Scientist: The target is a DUF1488 domain-containing protein from Stenotrophomonas.

Target sequence: MTTYSAIHFNVSIETSGTDPFVARGFVHPQKSMEPLRQVFGEGATKAEAIAAARQMADLAASEMWLDPRYKRHID

Starting minibinder sequence: SKPALVAKFDRVYKEAMRRLNEFRSDDPDVRELAKHLKSILKSVKELLKATVGSMSARQVQVFNEIADRLISIAERLLAL

In silico complex, binder last:
Amino acid sequence: MTTYSAIHFNVSIETSGTDPFVARGFVHPQKSMEPLRQVFGEGATKAEAIAAARQMADLAASEMWLDPRYKRHID
Amino acid sequence: SKPALVAKFDRVYKEAMRRLNEFRSDDPDVRELAKHLKSILKSVKELLKATVGSMSARQVQVFNEIADRLISIAERLLAL
Repeated sequence: MTTYSAIHFNVSIETSGTDPFVARGFVHPQKSMEPLRQVFGEGATKAEAIAAARQMADLAASEMWLDPRYKRHID
Repeated sequence: SKPALVAKFDRVYKEAMRRLNEFRSDDPDVRELAKHLKSILKSVKELLKATVGSMSARQVQVFNEIADRLISIAERLLAL
């Protein structure tokens, strides 16, 4: 599982499967592992699945940043 | 369809990148979001190019959704 920062949130990604490869991502606060949104990506390779999940997560983080309902999770 | 998705994303990419490149803000968090959106646009463009040949119908649906959501986020940012 890999964790990175995306617009005041963190994203954690893990992979499974082989046909297709599936990546599952969680967007969470920077100081907590509380999962706020779950995203998925898939692909013919592990890298493609991860890349797809990263795009979905980065997009979700952008939407959450603009959404006042998530403001309390941003320090 | 795959050709329709590629045409749609090319249109979204060109217009969104143009507007984001012209966008200015005094708020560093807003500037960071604009930079982040440009990065997403570039990464999705590259991922689409890499996967279009083997893309499933479900994946086409997902990329269409990404395009629509990118438009929506960009419009909300540019309205700030």

All structures and outcomes discussed here are computed predictions, plausible but not confirmed by measurement.

The first candidate changes E to Y at binder position 32, where the glutamate only grazes the target's I7. What is your verdict on it for binding?

Colleague: Unfavourable; predicted binding goes down sharply. The tyrosine does rest against I7, so the contacts don't explain the drop. The starting design remains our reference, the best so far, on which each candidate is built.

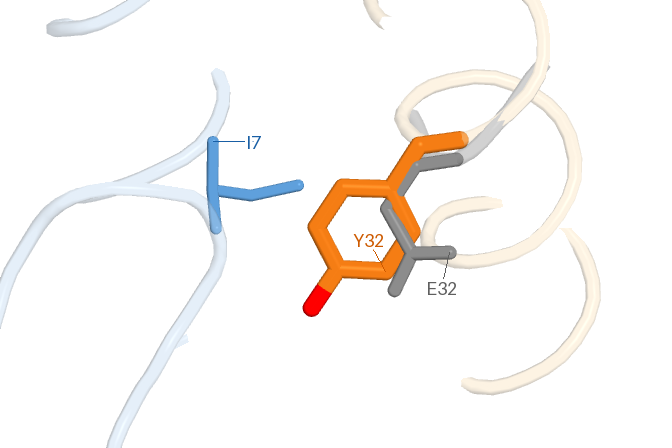
E to Y at binder position 32 beside target I7, with the old side chain gray, the new one orange and the target blue. Dashes in these pictures mark polar contacts in a single prediction; the text follows the consensus of the predictions, so the two can differ.

Scientist: Next come L to F at position 33, R to I at 69 and L to H at 70. L33 nestles among target I7, S62, W65 and L66. R69 and L70 both touch target L59, and R69 also forms a salt bridge to target E63 while lying near the target's like-charged R37. Does this candidate outperform the reference?

Colleague: No, it is predicted to underperform badly. No reliable bound arrangement emerges, so there are no new contacts to read. Removing a salt bridge and making a hydrophobic contact more polar could both contribute.

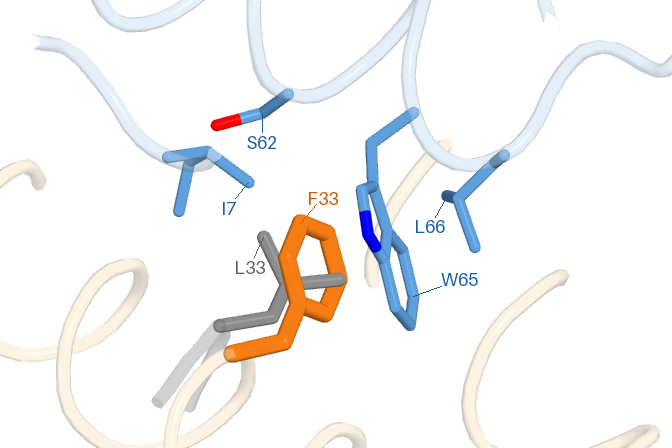
L to F at binder position 33, with target I7, S62, W65 and L66.

Scientist: Suppose L to F at position 33 comes instead with R to K at 58 and R to Q at 76. R58 pairs with the target's E42, while R76 lies against target L66 and hydrogen-bonds to its backbone. Would this bind any differently?

Colleague: Yes, more weakly, by prediction. F33 keeps leucine's neighbours and K58 keeps the salt bridge, but Q76 touches L66 without the hydrogen bond. Binder I73 picks up L66, while binder D29 loses its packing on target W65, and binder H36 lets go of target D58. Those losses may explain the decline, though no single replacement can be blamed.

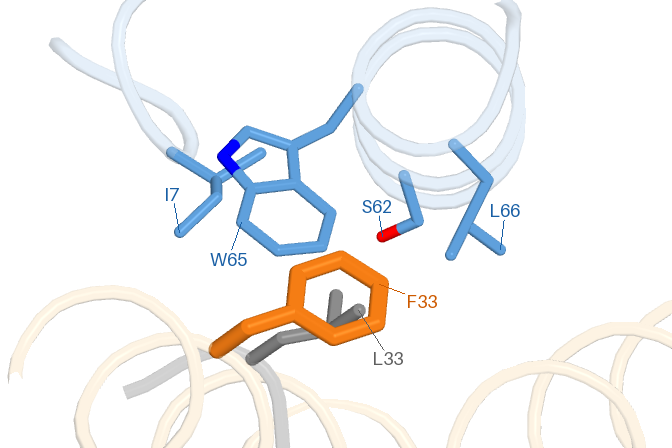
L to F at binder position 33, among target I7, S62, W65 and L66.

Scientist: Take E to L at position 32, L to Y at 33 and Q to N at 59. E32 and L33 sit by target I7, and Q59 touches target E42 and hydrogen-bonds to its backbone. Would these be worth keeping?

Colleague: No, modelled binding declines steeply. L32 only brushes I7, Y33 has the same partners as leucine, and N59 retains the hydrogen bond but not the packing. Binder H36 loses its bond to the backbone of target D58, perhaps because the bulky ring nudges the binder's second helix.

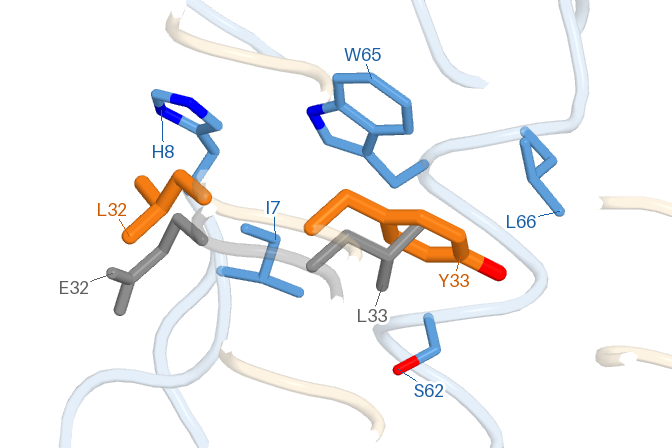
L to Y at binder position 33 and E to L at 32, with target I7, H8, S62, W65 and L66.

Scientist: What about L to V at position 33 alone, in that patch of target I7, S62, W65 and L66? Is it a stronger binder?

Colleague: No, it is predicted to be much weaker. Valine still meets I7 and W65 but no longer S62 or L66. It is probably too short to span the patch, and its branching next to the backbone suits a helix less well.

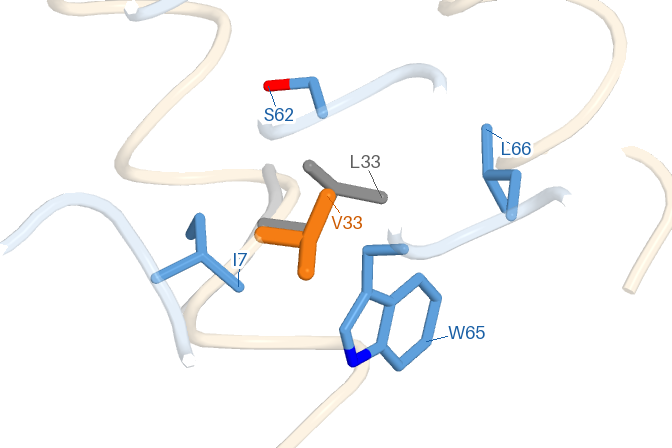
L to V at binder position 33, with target I7, S62, W65 and L66.

Scientist: Now consider L to E at position 33, I to V at 66 and L to Q at 80. L33 occupies the same patch, binder I66 leans on target M56 and L59, and the terminal L80 just skims target L66. What is the verdict?

Colleague: Unfavourable; computed binding falls a long way, and the binder cannot be placed with confidence. A charge among largely hydrophobic neighbours at 33 is a plausible cause, but the other replacements may contribute.

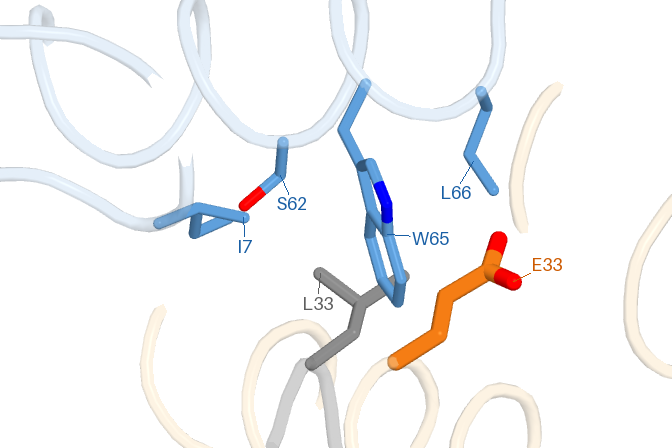
L to E at binder position 33, with target I7, S62, W65 and L66.

Scientist: The binder's L70, in its third helix, rests on target L59. Is it fair to say L to M at position 70 outperforms the reference?

Colleague: No, it underperforms in the prediction. Methionine touches L59 too, so the contacts offer no explanation. Leucine's compact, less flexible shape may simply fit better here.

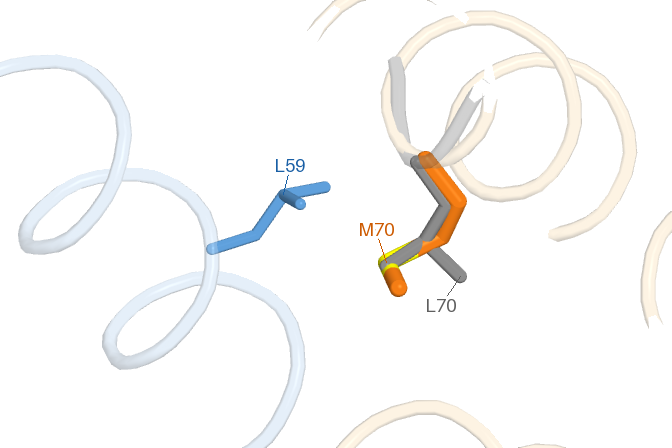
L to M at binder position 70, beside target L59.

Scientist: Another candidate combines I to K at position 40, R to K at 69 and I to V at 73. I40 lies against target D58, R69 meets target L59 and E63, and I73 covers those and target S62. Would binding differ?

Colleague: Yes, it is expected to be far weaker. K40 gains a salt bridge to D58, a hydrogen bond to target Q55 and contact with L59, and K69 keeps arginine's partners. But V73 loses L59, and binder H36 loses D58. New polar contacts may not repay disturbed packing and the cost of taking a lysine out of water.

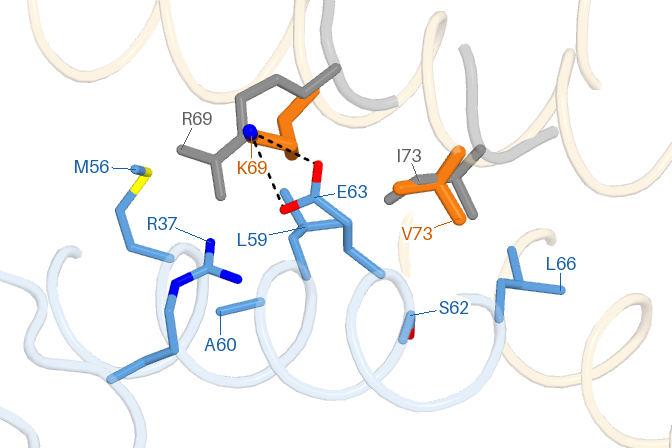
R to K at binder position 69 and I to V at 73, with target R37, M56, L59, A60, S62, E63 and L66.

Scientist: Then there is E to M at position 32, L to Q at 47 and R to K at 69. E32 hardly reaches target I7, L47 covers target A51 and A52, and R69 pairs with target E63 near target R37. Are these worth adopting?

Colleague: No, predicted binding declines heavily. M32 settles on I7, and K69 keeps the salt bridge while avoiding R37. Q47 leaves the alanines to hydrogen-bond with target Q55, and binder Q59 loses its packing on target E42. Uncovering the small hydrophobic alanine surface could be costly, though that effect isn't isolated.

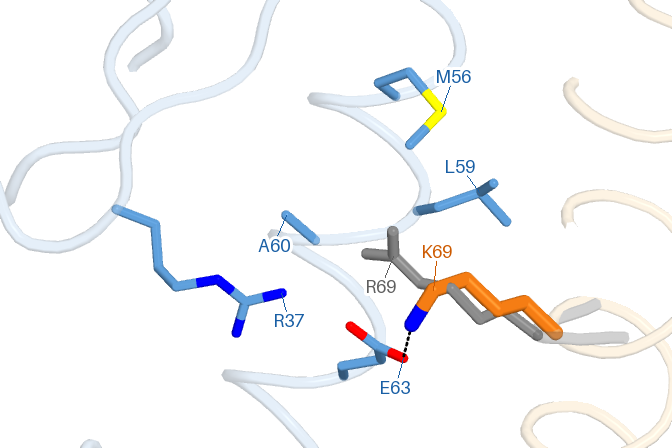
R to K at binder position 69, with target R37, M56, L59, A60 and E63.

Scientist: Consider I to M at position 73, where isoleucine contacts target L59, S62 and E63. Is that a stronger binder?

Colleague: Yes, it is predicted to be stronger, and it becomes the reference. Methionine keeps S62 and E63 and trades L59 for target L66. Its longer reach along the target helix seems to outweigh the losses, which include binder I66's contact with L59 and binder R76's hydrogen bond to the L66 backbone.

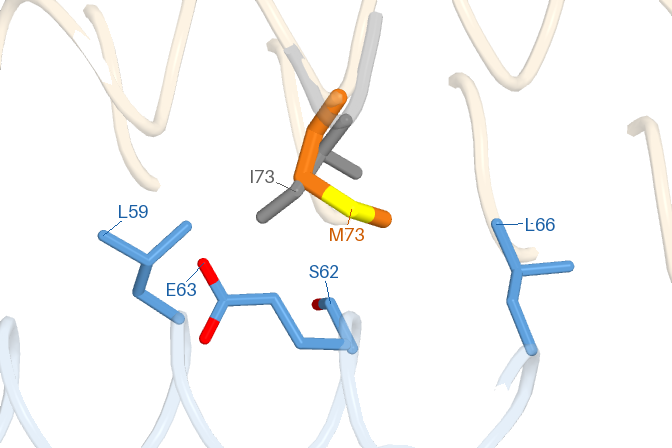
I to M at binder position 73, with target L59, S62, E63 and L66.

Scientist: With M73 carried forward, how do you judge V to A at position 60? That valine has no lasting contact with the target.

Colleague: Neutral; modelled binding is about flat. Alanine doesn't engage the target either, which probably explains the indifference. The reference keeps valine.

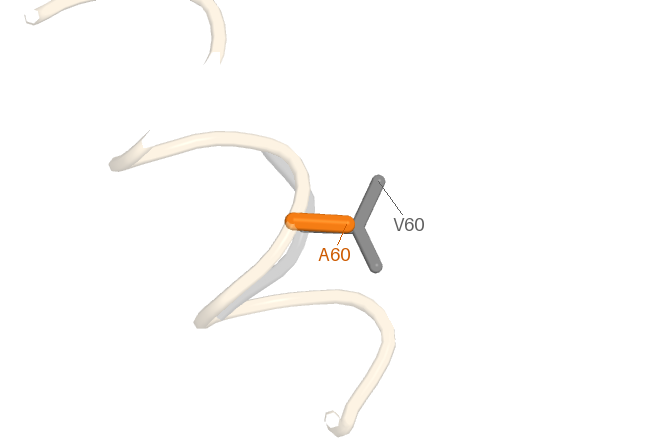
V to A at binder position 60, with no target residue near enough to show.

Scientist: Now take L to Y at position 33 by itself, where leucine lies among target I7, S62, W65 and L66. Does it outperform the reference?

Colleague: No, it is computed to underperform by a wide margin. Tyrosine keeps those neighbours and even adds a hydrogen bond to the S62 backbone, while binder E32 loses its packing on I7. Taken with the valine result, this suggests a site sensitive to size and shape, where an extra hydrogen bond cannot rescue a poor fit.

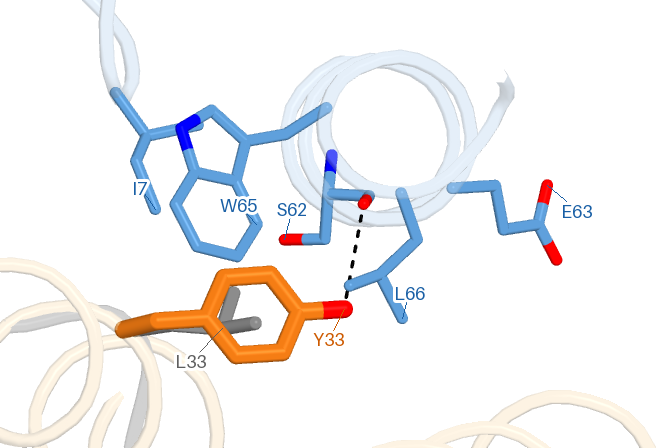
L to Y at binder position 33, with target I7, S62, E63, W65 and L66.

Scientist: Next are L to M at position 33, H to F at 36 and I to K at 66. Beside L33's patch, H36 touches target I7 and D58 and hydrogen-bonds to target S62 and the D58 backbone. Binder I66 now touches only target M56. Would this bind differently?

Colleague: Yes, more strongly in the prediction, so all three enter the reference. M33 holds I7, S62 and W65 on the target, but not L66. F36 gives up the hydrogen bonds and lies across target A6, I7 and D58. K66 runs along target M56 and L59 and hydrogen-bonds to target Q55, as binder S43 now does too. Broader hydrophobic cover and the bonds around Q55 may both help, but the credit belongs to the set.

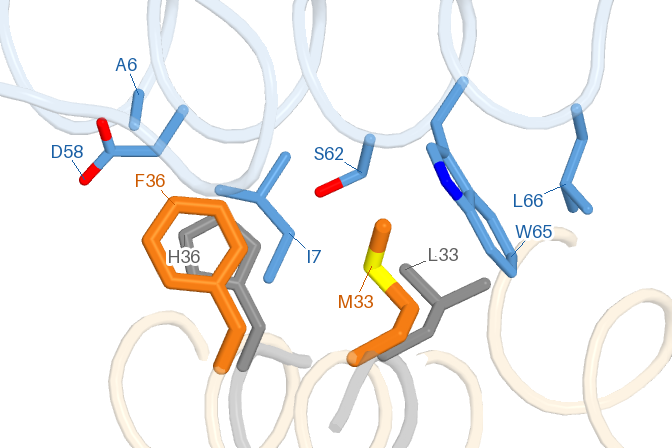
H to F at binder position 36 and L to M at 33, with target A6, I7, D58, S62, W65 and L66.

Scientist: From there, consider D to E at position 29, E to I at 32 and R to K at 69. D29 only skirts target H8 and W65, E32 now rests on target I7, and R69 still meets target L59 and E63. Are they worth keeping?

Colleague: No, expected binding declines. E29 reaches H8 and hydrogen-bonds to it, and K69 keeps L59 and E63 while clearing target R37, but I32 scarcely meets I7. That looser contact might matter, or lysine may substitute poorly for arginine; the contacts don't settle it.

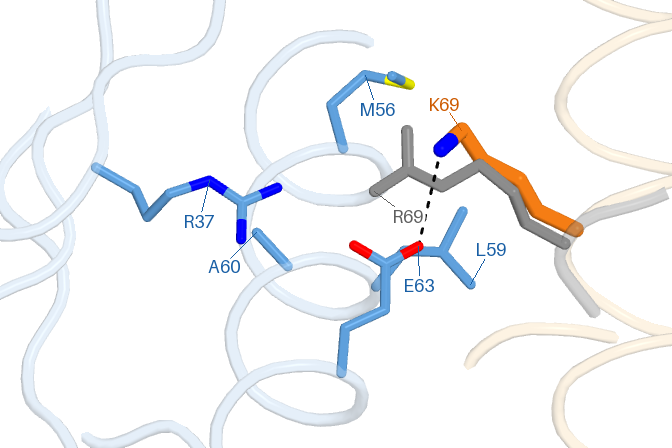
R to K at binder position 69, near target R37, M56, L59, A60 and E63.

Scientist: How about M to F at position 33, S to D at 43 and Q to T at 59? M33 touches target I7, S62 and W65, S43 bonds to target Q55 through side chain and backbone, and Q59 grazes target E42. Is this stronger?

Colleague: No, it is modelled as weaker. F33 adds target L66, but binder L80 loses both W65 and L66, and T59 makes no stable contact. D43 keeps only the backbone bond to Q55 and sits near the target's negative D58. Charge repulsion and crowding by the ring are both possible causes.

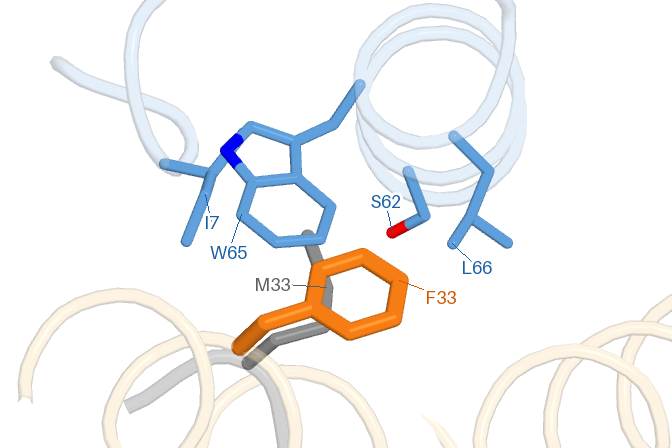
M to F at binder position 33, with target I7, S62, W65 and L66.

Scientist: What verdict would you give E to Q at position 32, where glutamate lies against target I7?

Colleague: Neutral; predicted binding is essentially level, and E32 stays. Glutamine rests on I7 too, suggesting that shape matters more than charge here.

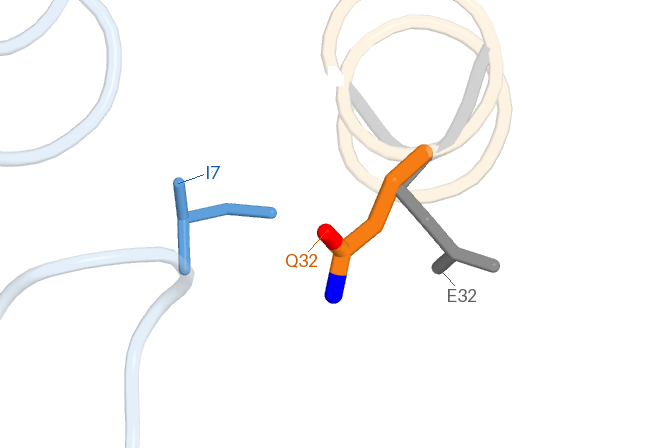
E to Q at binder position 32, beside target I7.

Scientist: And does R to K at position 76, where arginine leans on target L66, outperform the reference?

Colleague: No, computed performance is on par, so R76 stays. Lysine also touches L66, and its hydrocarbon stem probably does the same job.

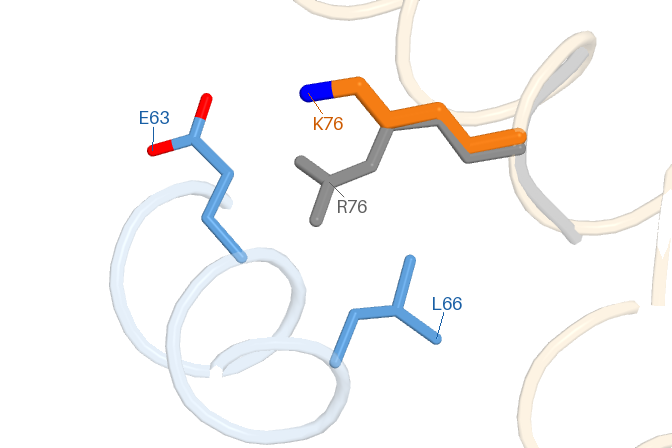
R to K at binder position 76, with target E63 and L66.

Scientist: Which design is best overall?

Colleague: The one carrying I to M at position 73, L to M at 33, H to F at 36 and I to K at 66. It is predicted to bind far better than the start, with a confidently modelled interface.

Final sequence: SKPALVAKFDRVYKEAMRRLNEFRSDDPDVREMAKFLKSILKSVKELLKATVGSMSARQVQVFNEKADRLISMAERLLAL

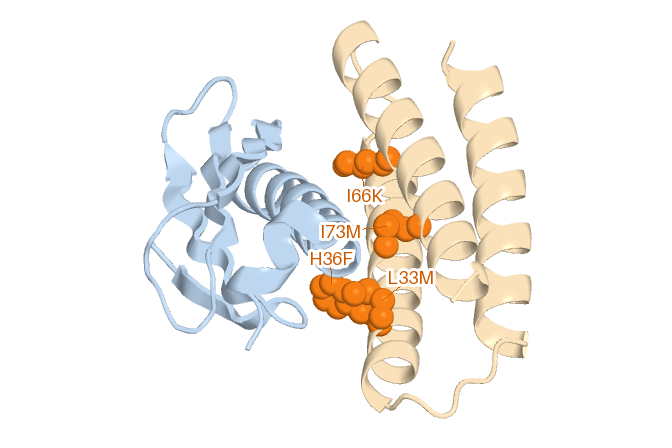
The whole final complex, with the target pale blue, the binder pale orange and side chains that differ from the start as orange spheres.

Scientist: So what does this target want from a binder?

Colleague: The predictions favour well-fitted hydrophobic cover of its helix from E48 to L66 and the neighbouring I7. On the binder, that means leucine or methionine at 33, methionine at 73 and leucine at 70, with I40, V44 and L47 continuing the surface. F36 and K66 are favoured as a set with M33. Polar contacts complete the interface: binder S43 and K66 bond to target Q55, while binder R58 and R69 pair with target E42 and E63 respectively.

The binder tolerates glutamine at 32, alanine at 60 and lysine at 76. The predictions argue against valine or tyrosine at 33, tyrosine at 32 and methionine at 70. Less certainly, since they appear only in combinations, they also disfavour phenylalanine or glutamate at 33, lysine at 40 or 69, aspartate at 43 and glutamine at 47.